Client: The target is an S24 family peptidase from Sulfuriflexus, possibly just one domain: MSGGCTSDVTEPFALQALGDSMEPEFEDGAIIIVDQAAPCGNGSYVVLDYQGETHFRQYVEEDGKKYMRPLNTAYETVELAEPFSVRGVVIQKYFKRKRTHYDWTTKEIAVARVTS

The starting nanobody, numbered sequentially along its chain, is: QVQLQESGGGLEQAGDSLRLSCAASGLTSSIYLDGWFRQAPGKEREFVAYIDGSDGITYYTNSVKGRFTISRDNAKNTVYLQMNSLKPEDTAVYYCARYVFDFSGGGLRSETYWGQGTQVTVSS

What is the site like?

Consultant: It spans target strands carrying Phe13 to Gln16, Ile31, Ile33, Asp35, Ile91, Gln92, Tyr94, Arg99 and His101, plus loops around Glu11 and Trp104. The binder's CDR3 covers the largely nonpolar patch, while CDR2 meets the more polar side. All structures and binding effects here are computed, not measured.

Client: With the starting design as the reference, take I57Y with T112S. Binder Ile57 rests on target His101, and Thr112 on target Glu11. What is the expected effect?

Consultant: It is expected to enhance binding, so this mutant becomes the reference. Tyr57 keeps His101 and adds a hydrogen bond to target Asp103, while Ser112 hydrogen-bonds to Glu11. Either hydroxyl may contribute.

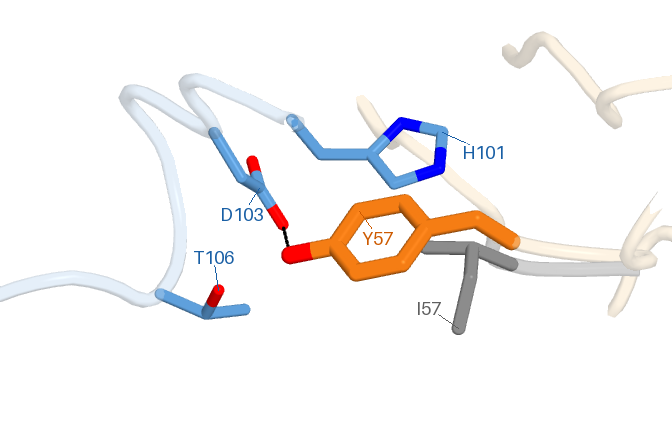
Binder I57Y near target His101, Asp103 and Thr106, with the old side chain gray, the new one orange and target residues blue. In every panel, a dashed line is a polar contact in that particular model; the discussion ignores those that don't recur across predictions.

Client: Binder Asp55 forms a salt bridge with target Arg99, and Tyr59 hydrogen-bonds to target Gln92, His101 and the Ile91 backbone. Would D55Y with Y59I hurt?

Consultant: Yes, it's predicted to hurt badly, with no reliable pose. Losing the charge or the hydrogen-bonding ring could be responsible.

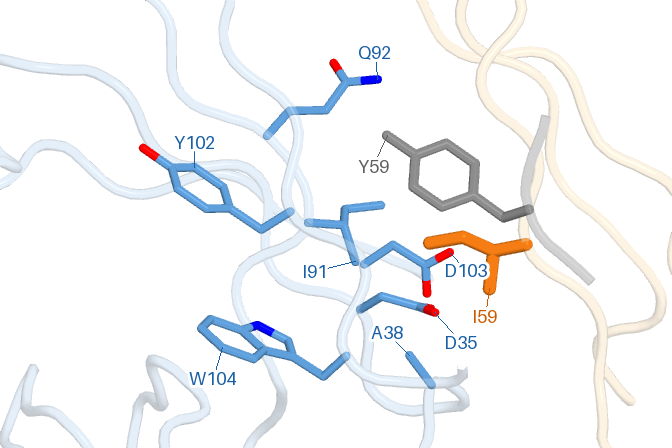
Binder Y59I with target Ile91, Gln92 and Trp104.

Client: Binder Tyr57 meets target His101 and Asp103, and Tyr99 lies on target Glu11 and Pro12. Is Y57L with Y99W stronger or weaker than the reference?

Consultant: Much weaker in the prediction, and its placement is uncertain. Leucine lacks the hydroxyl and tryptophan may crowd the loop, but their effects can't be separated.

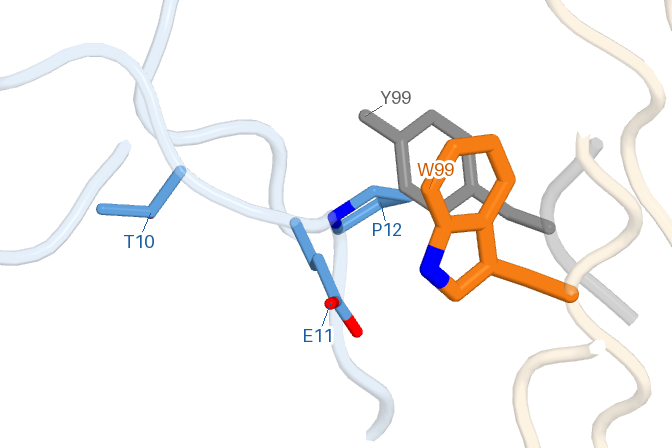
Binder Y99W with target Thr10, Glu11 and Pro12.

Client: Binder Leu33 only grazes target Ile91 and Gln92. Does L33P make a weaker or stronger partner?

Consultant: Far weaker, the prediction suggests, with no dependable complex. Such faint contacts don't explain that; proline may distort the binder's backbone.

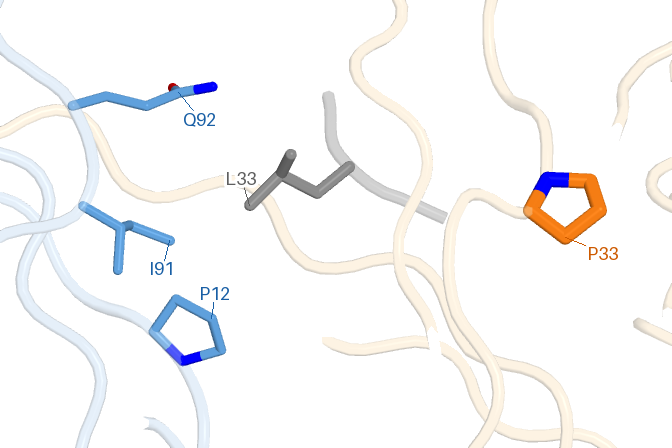
Binder L33P, overlaid on the earlier pose, with target Pro12, Ile91 and Gln92.

Client: Binder Asp55 pairs with target Arg99, and Ser112 with target Glu11. What should D55S with S112H do?

Consultant: It is expected to diminish binding sharply, and no convincing pose emerges. Serine can't supply the salt bridge, though the bulkier histidine may also matter.

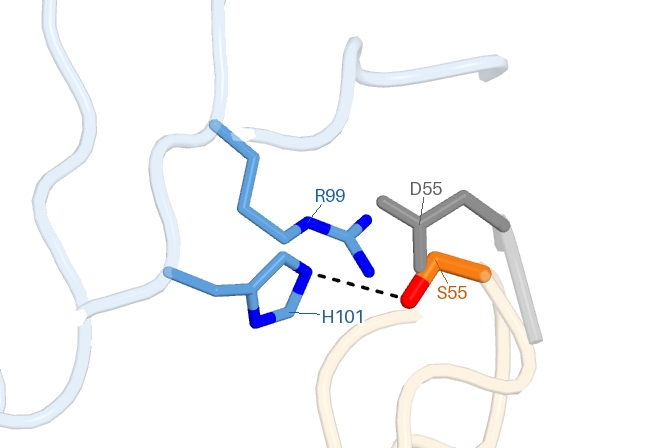
Binder D55S with target Arg99 and His101.

Client: Binder Tyr50 lies against target Asp35 and hydrogen-bonds to it. Would Y50I do harm?

Consultant: Yes, severe harm is predicted, with no settled binding mode. This substitution stands alone, so tyrosine's reach and hydroxyl probably matter beside that carboxylate.

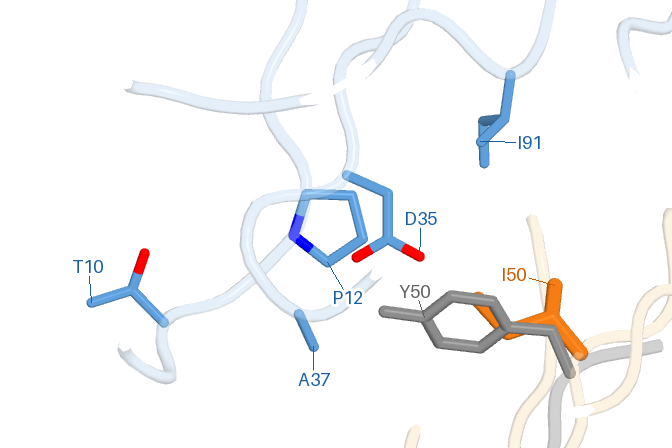
Binder Y50I with target Asp35, Ala37 and Ile91.

Client: Binder Ser54 hydrogen-bonds to target Arg99, and Leu108 covers target Ala14 to Gln16 and Ile31. Is S54D with L108W stronger or weaker?

Consultant: Neither; it's predicted to bind about equivalently, so the reference stays. Asp54 gains a salt bridge to Arg99, but Trp108 keeps only Ile31. Gain and loss may cancel.

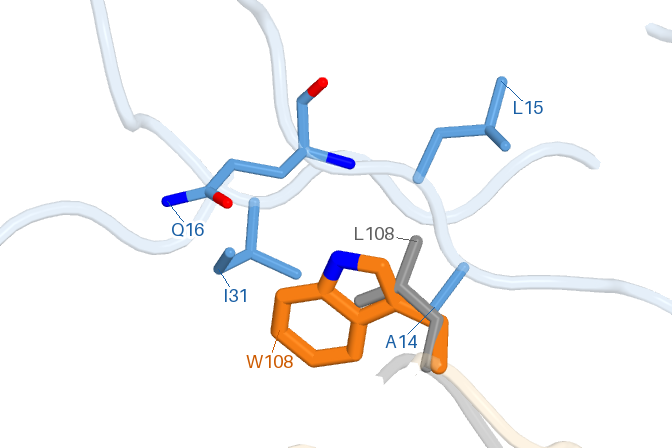
Binder L108W with target Ala14, Leu15, Gln16 and Ile31, the old binder overlaid on the new pose.

Client: Binder Phe101 sits on target Pro12, Phe13 and Ile33. What sort of partner does F101V make?

Consultant: A weaker one, as modelled. Val101 touches only target Ala14, and seems too short to cover the ring's nonpolar patch.

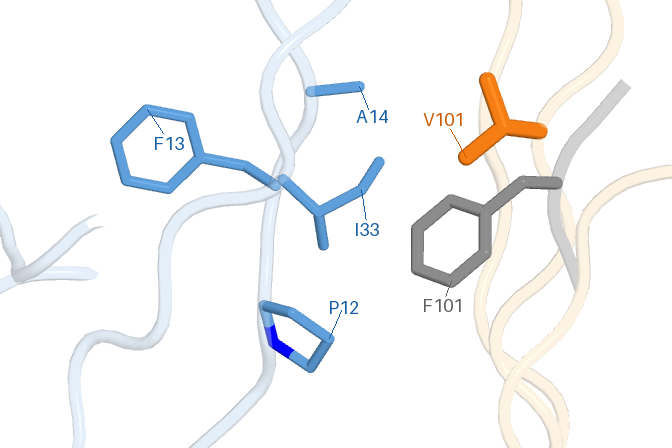
Binder F101V with target Pro12, Phe13, Ala14 and Ile33.

Client: Back to binder Ser54, by target Arg99, and Leu108, over target Ala14 to Gln16 and Ile31. What is expected of S54G with L108I?

Consultant: Enhanced binding is expected, making this the reference. Ile108 keeps leucine's contacts, Gly54 only brushes Arg99, and binder Asp55 now packs against that arginine. Glycine may let the loop settle, but neither substitution is isolated. Binder Tyr57 loses its hydrogen bond, so that seems dispensable.

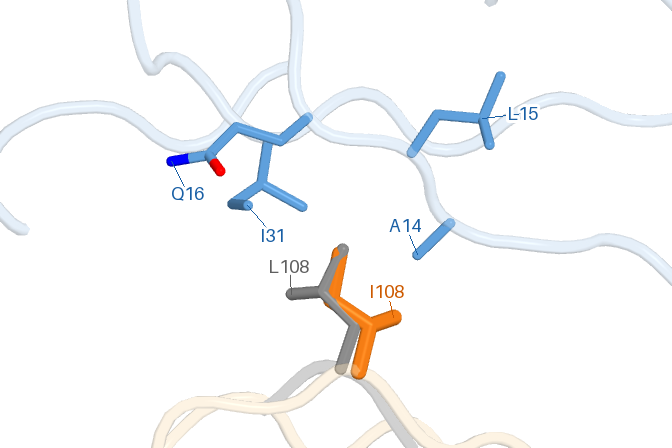
Binder L108I with target Ala14, Leu15, Gln16 and Ile31.

Client: Binder Phe101 covers target Pro12, Phe13 and Ile33, and Ser112 bonds to target Glu11. Would F101Y with S112Y hurt?

Consultant: Yes, it's predicted to hurt greatly. Tyr101 hydrogen-bonds to target Gln92 but leaves Pro12 and Phe13, while Tyr112 bonds to the Pro12 backbone. The new bonds apparently don't repay the disturbed packing.

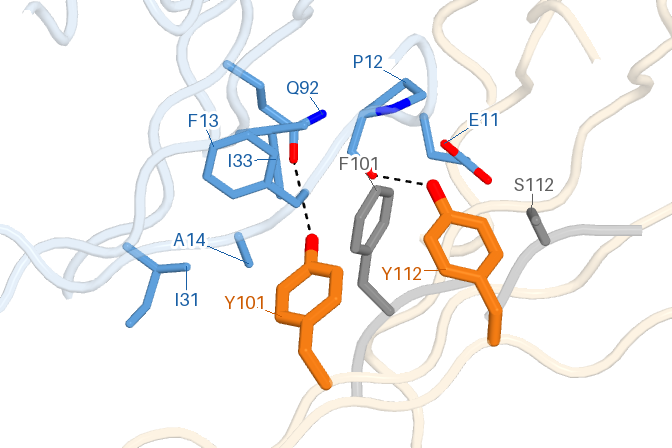
Binder F101Y and S112Y with target Glu11, Pro12, Phe13, Ile33 and Gln92.

Client: Binder Gly54 skims target Arg99, and Tyr59 contacts target Ile91, His101 and Trp104. Is G54E with Y59S stronger or weaker?

Consultant: Much weaker, by prediction. Glu54 forms a salt bridge with Arg99, but Ser59 hardly reaches the target, and binder Tyr50 loses target Asp35. Removing the ring is a plausible cause, though unproven.

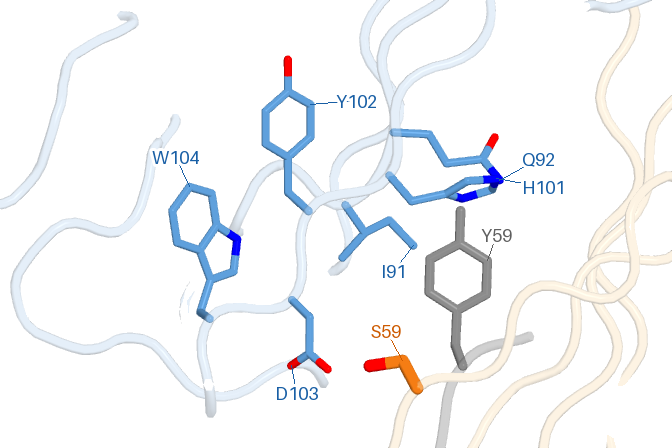
Binder Y59S with target Ile91, His101 and Trp104.

Client: Binder Ile108 lies over target Ala14 to Gln16 and Ile31, while Ser110 has no stable contact. Does I108L with S110I make a weaker or stronger partner?

Consultant: Apparently neither, in the prediction, so it isn't kept. Leu108 holds the same contacts. Ile110 reaches target Pro12, Phe13 and Ile33, but binder Phe101 gives up Pro12 and Phe13, so coverage seems merely traded.

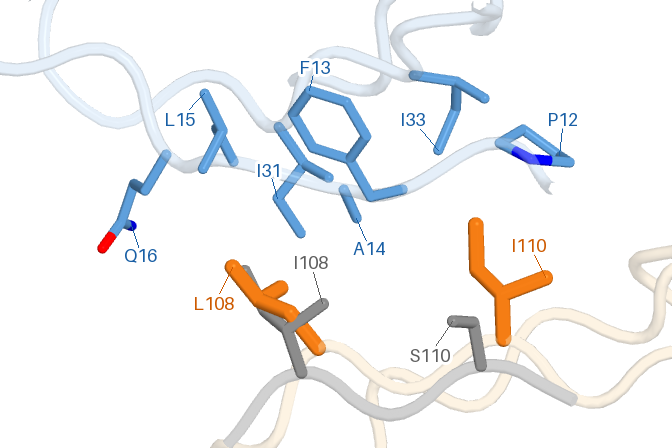
Binder I108L and S110I with target Pro12 to Gln16, Ile31 and Ile33.

Client: Binder Leu33 grazes target Ile91 and Gln92, and Tyr59 bonds to target His101 and the Ile91 backbone. What is the expected effect of L33Q with Y59D?

Consultant: Binding is expected to fall steeply, with no trustworthy pose. Aspartate may suit tyrosine's partly nonpolar surroundings poorly, but glutamine could share the blame.

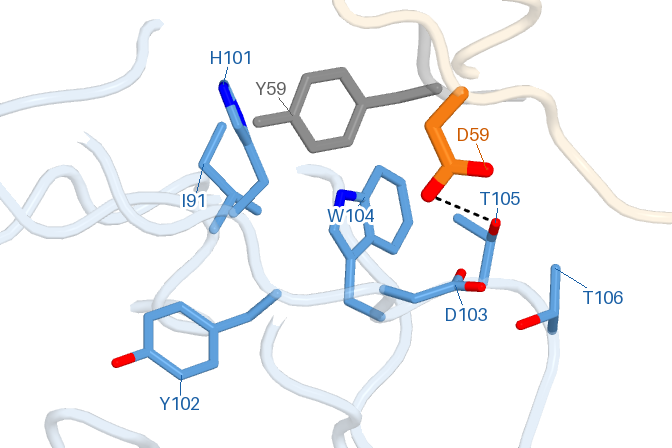
Binder Y59D with target Ile91, His101, Asp103 and Trp104.

Client: Would L33M with D55V hurt? That changes the same lightly touching binder leucine, and the aspartate holding target Arg99 and His101.

Consultant: Yes, heavily, according to the prediction, and the pose is unresolved. Valine can't make aspartate's polar bonds, although every mutant at 33 also fares poorly.

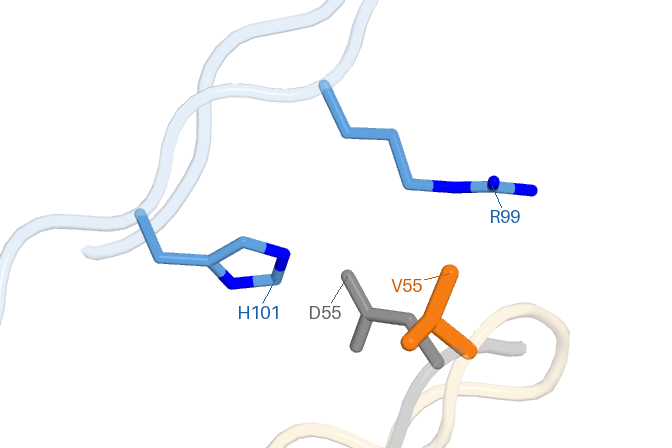
Binder D55V with target Arg99 and His101.

Client: Binder Ser30 has no lasting target contact. Is S30G stronger or weaker?

Consultant: Neither; computed binding is about the same, and the reference stands. Gly30 makes no steady contact either, which likely explains it.

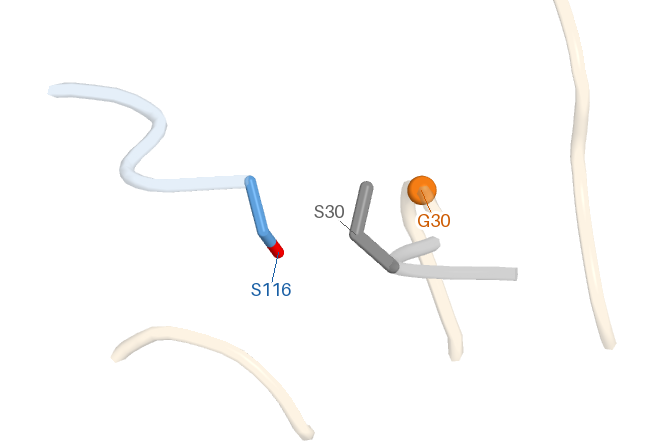
Binder S30G with target Ser116.

Client: Binder Tyr99 rests on target Glu11 and Pro12. Is Y99F a weaker or stronger partner?

Consultant: Stronger, it appears from the prediction, and it becomes the reference. Phe99 keeps those contacts, so they don't explain the gain. Perhaps the hydroxyl costs more to shield from water than it returns.

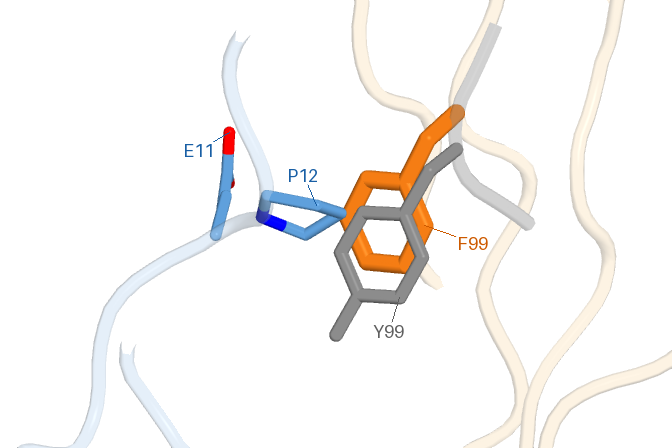
Binder Y99F with target Glu11 and Pro12.

Client: Binder Tyr57 now rests just on target His101. What should Y57A do?

Consultant: It is expected to diminish binding. Ala57 still touches His101, but binder Phe47 loses target Trp104. The larger ring probably helps seat this edge.

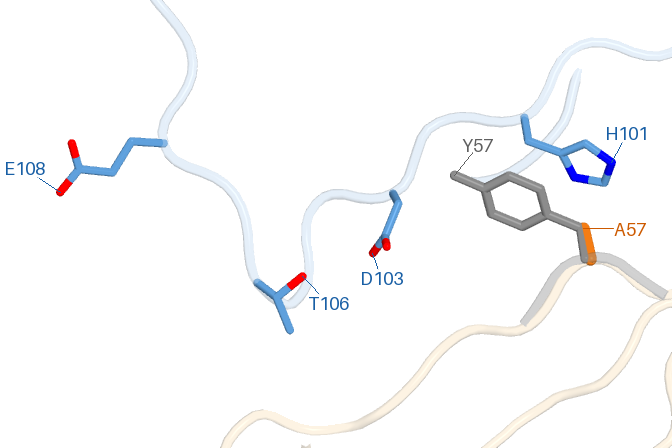
Binder Y57A with target His101, Asp103 and Thr106.

Client: Binder Asp52 hydrogen-bonds to target Gln92 and pairs with Arg99, while Phe103 lies on target Ile31 and Tyr94. Would D52L with F103Y hurt?

Consultant: Yes, a large loss is predicted. Leu52 merely touches Gln92, without the salt bridge, and Tyr103 bonds to target Gln16 but leaves Tyr94. Either change could account for it.

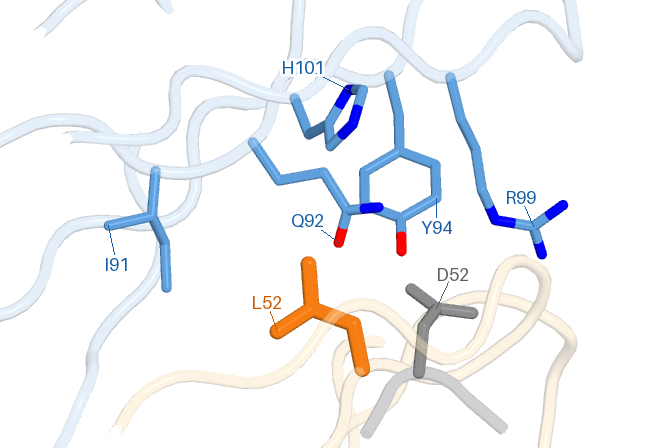
Binder D52L with target Gln92, Arg99 and His101.

Client: Which design is best overall?

Consultant: The one carrying S54G, I57Y, Y99F, L108I and T112S. It has a confidently modelled interface and is predicted to bind far better than the start: QVQLQESGGGLEQAGDSLRLSCAASGLTSSIYLDGWFRQAPGKEREFVAYIDGGDGYTYYTNSVKGRFTISRDNAKNTVYLQMNSLKPEDTAVYYCARFVFDFSGGGIRSESYWGQGTQVTVSS

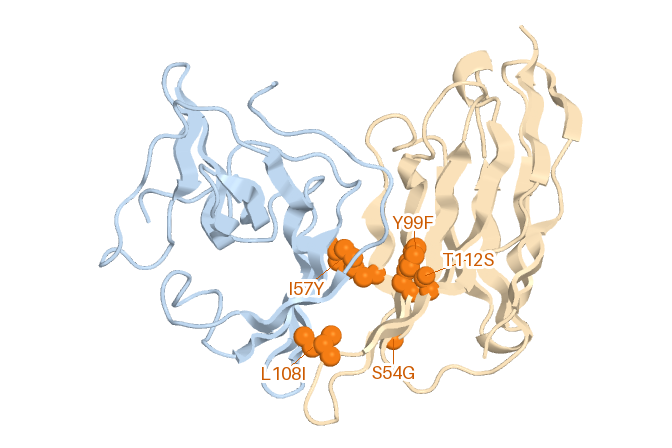
The final complex, target pale blue and binder pale orange, with side chains that differ from the start as orange spheres.

Client: So what does this target want from a binder?

Consultant: On the polar side, the predictions favor binder Asp52 and Asp55 facing target Arg99, Tyr50 bonding to target Asp35, and Tyr57 and Tyr59 against target His101. Over the target's Pro12 to Ile33 patch and nearby Tyr94, they favor phenylalanines at binder 99, 101 and 103, with isoleucine or leucine at 108. Glycine at 54, serine at 112 and the original Leu33 complete the preferred set. Support is clearest at 50, 57, 99 and 101, each changed alone; Leu33 is tested alone only against proline, and the rest depend on paired substitutions.

The predictions argue against shrinking the contacting rings, removing those aspartates or putting bulk at 112. An added hydrogen bond or salt bridge brings no predicted gain in mutants that give up the established packing.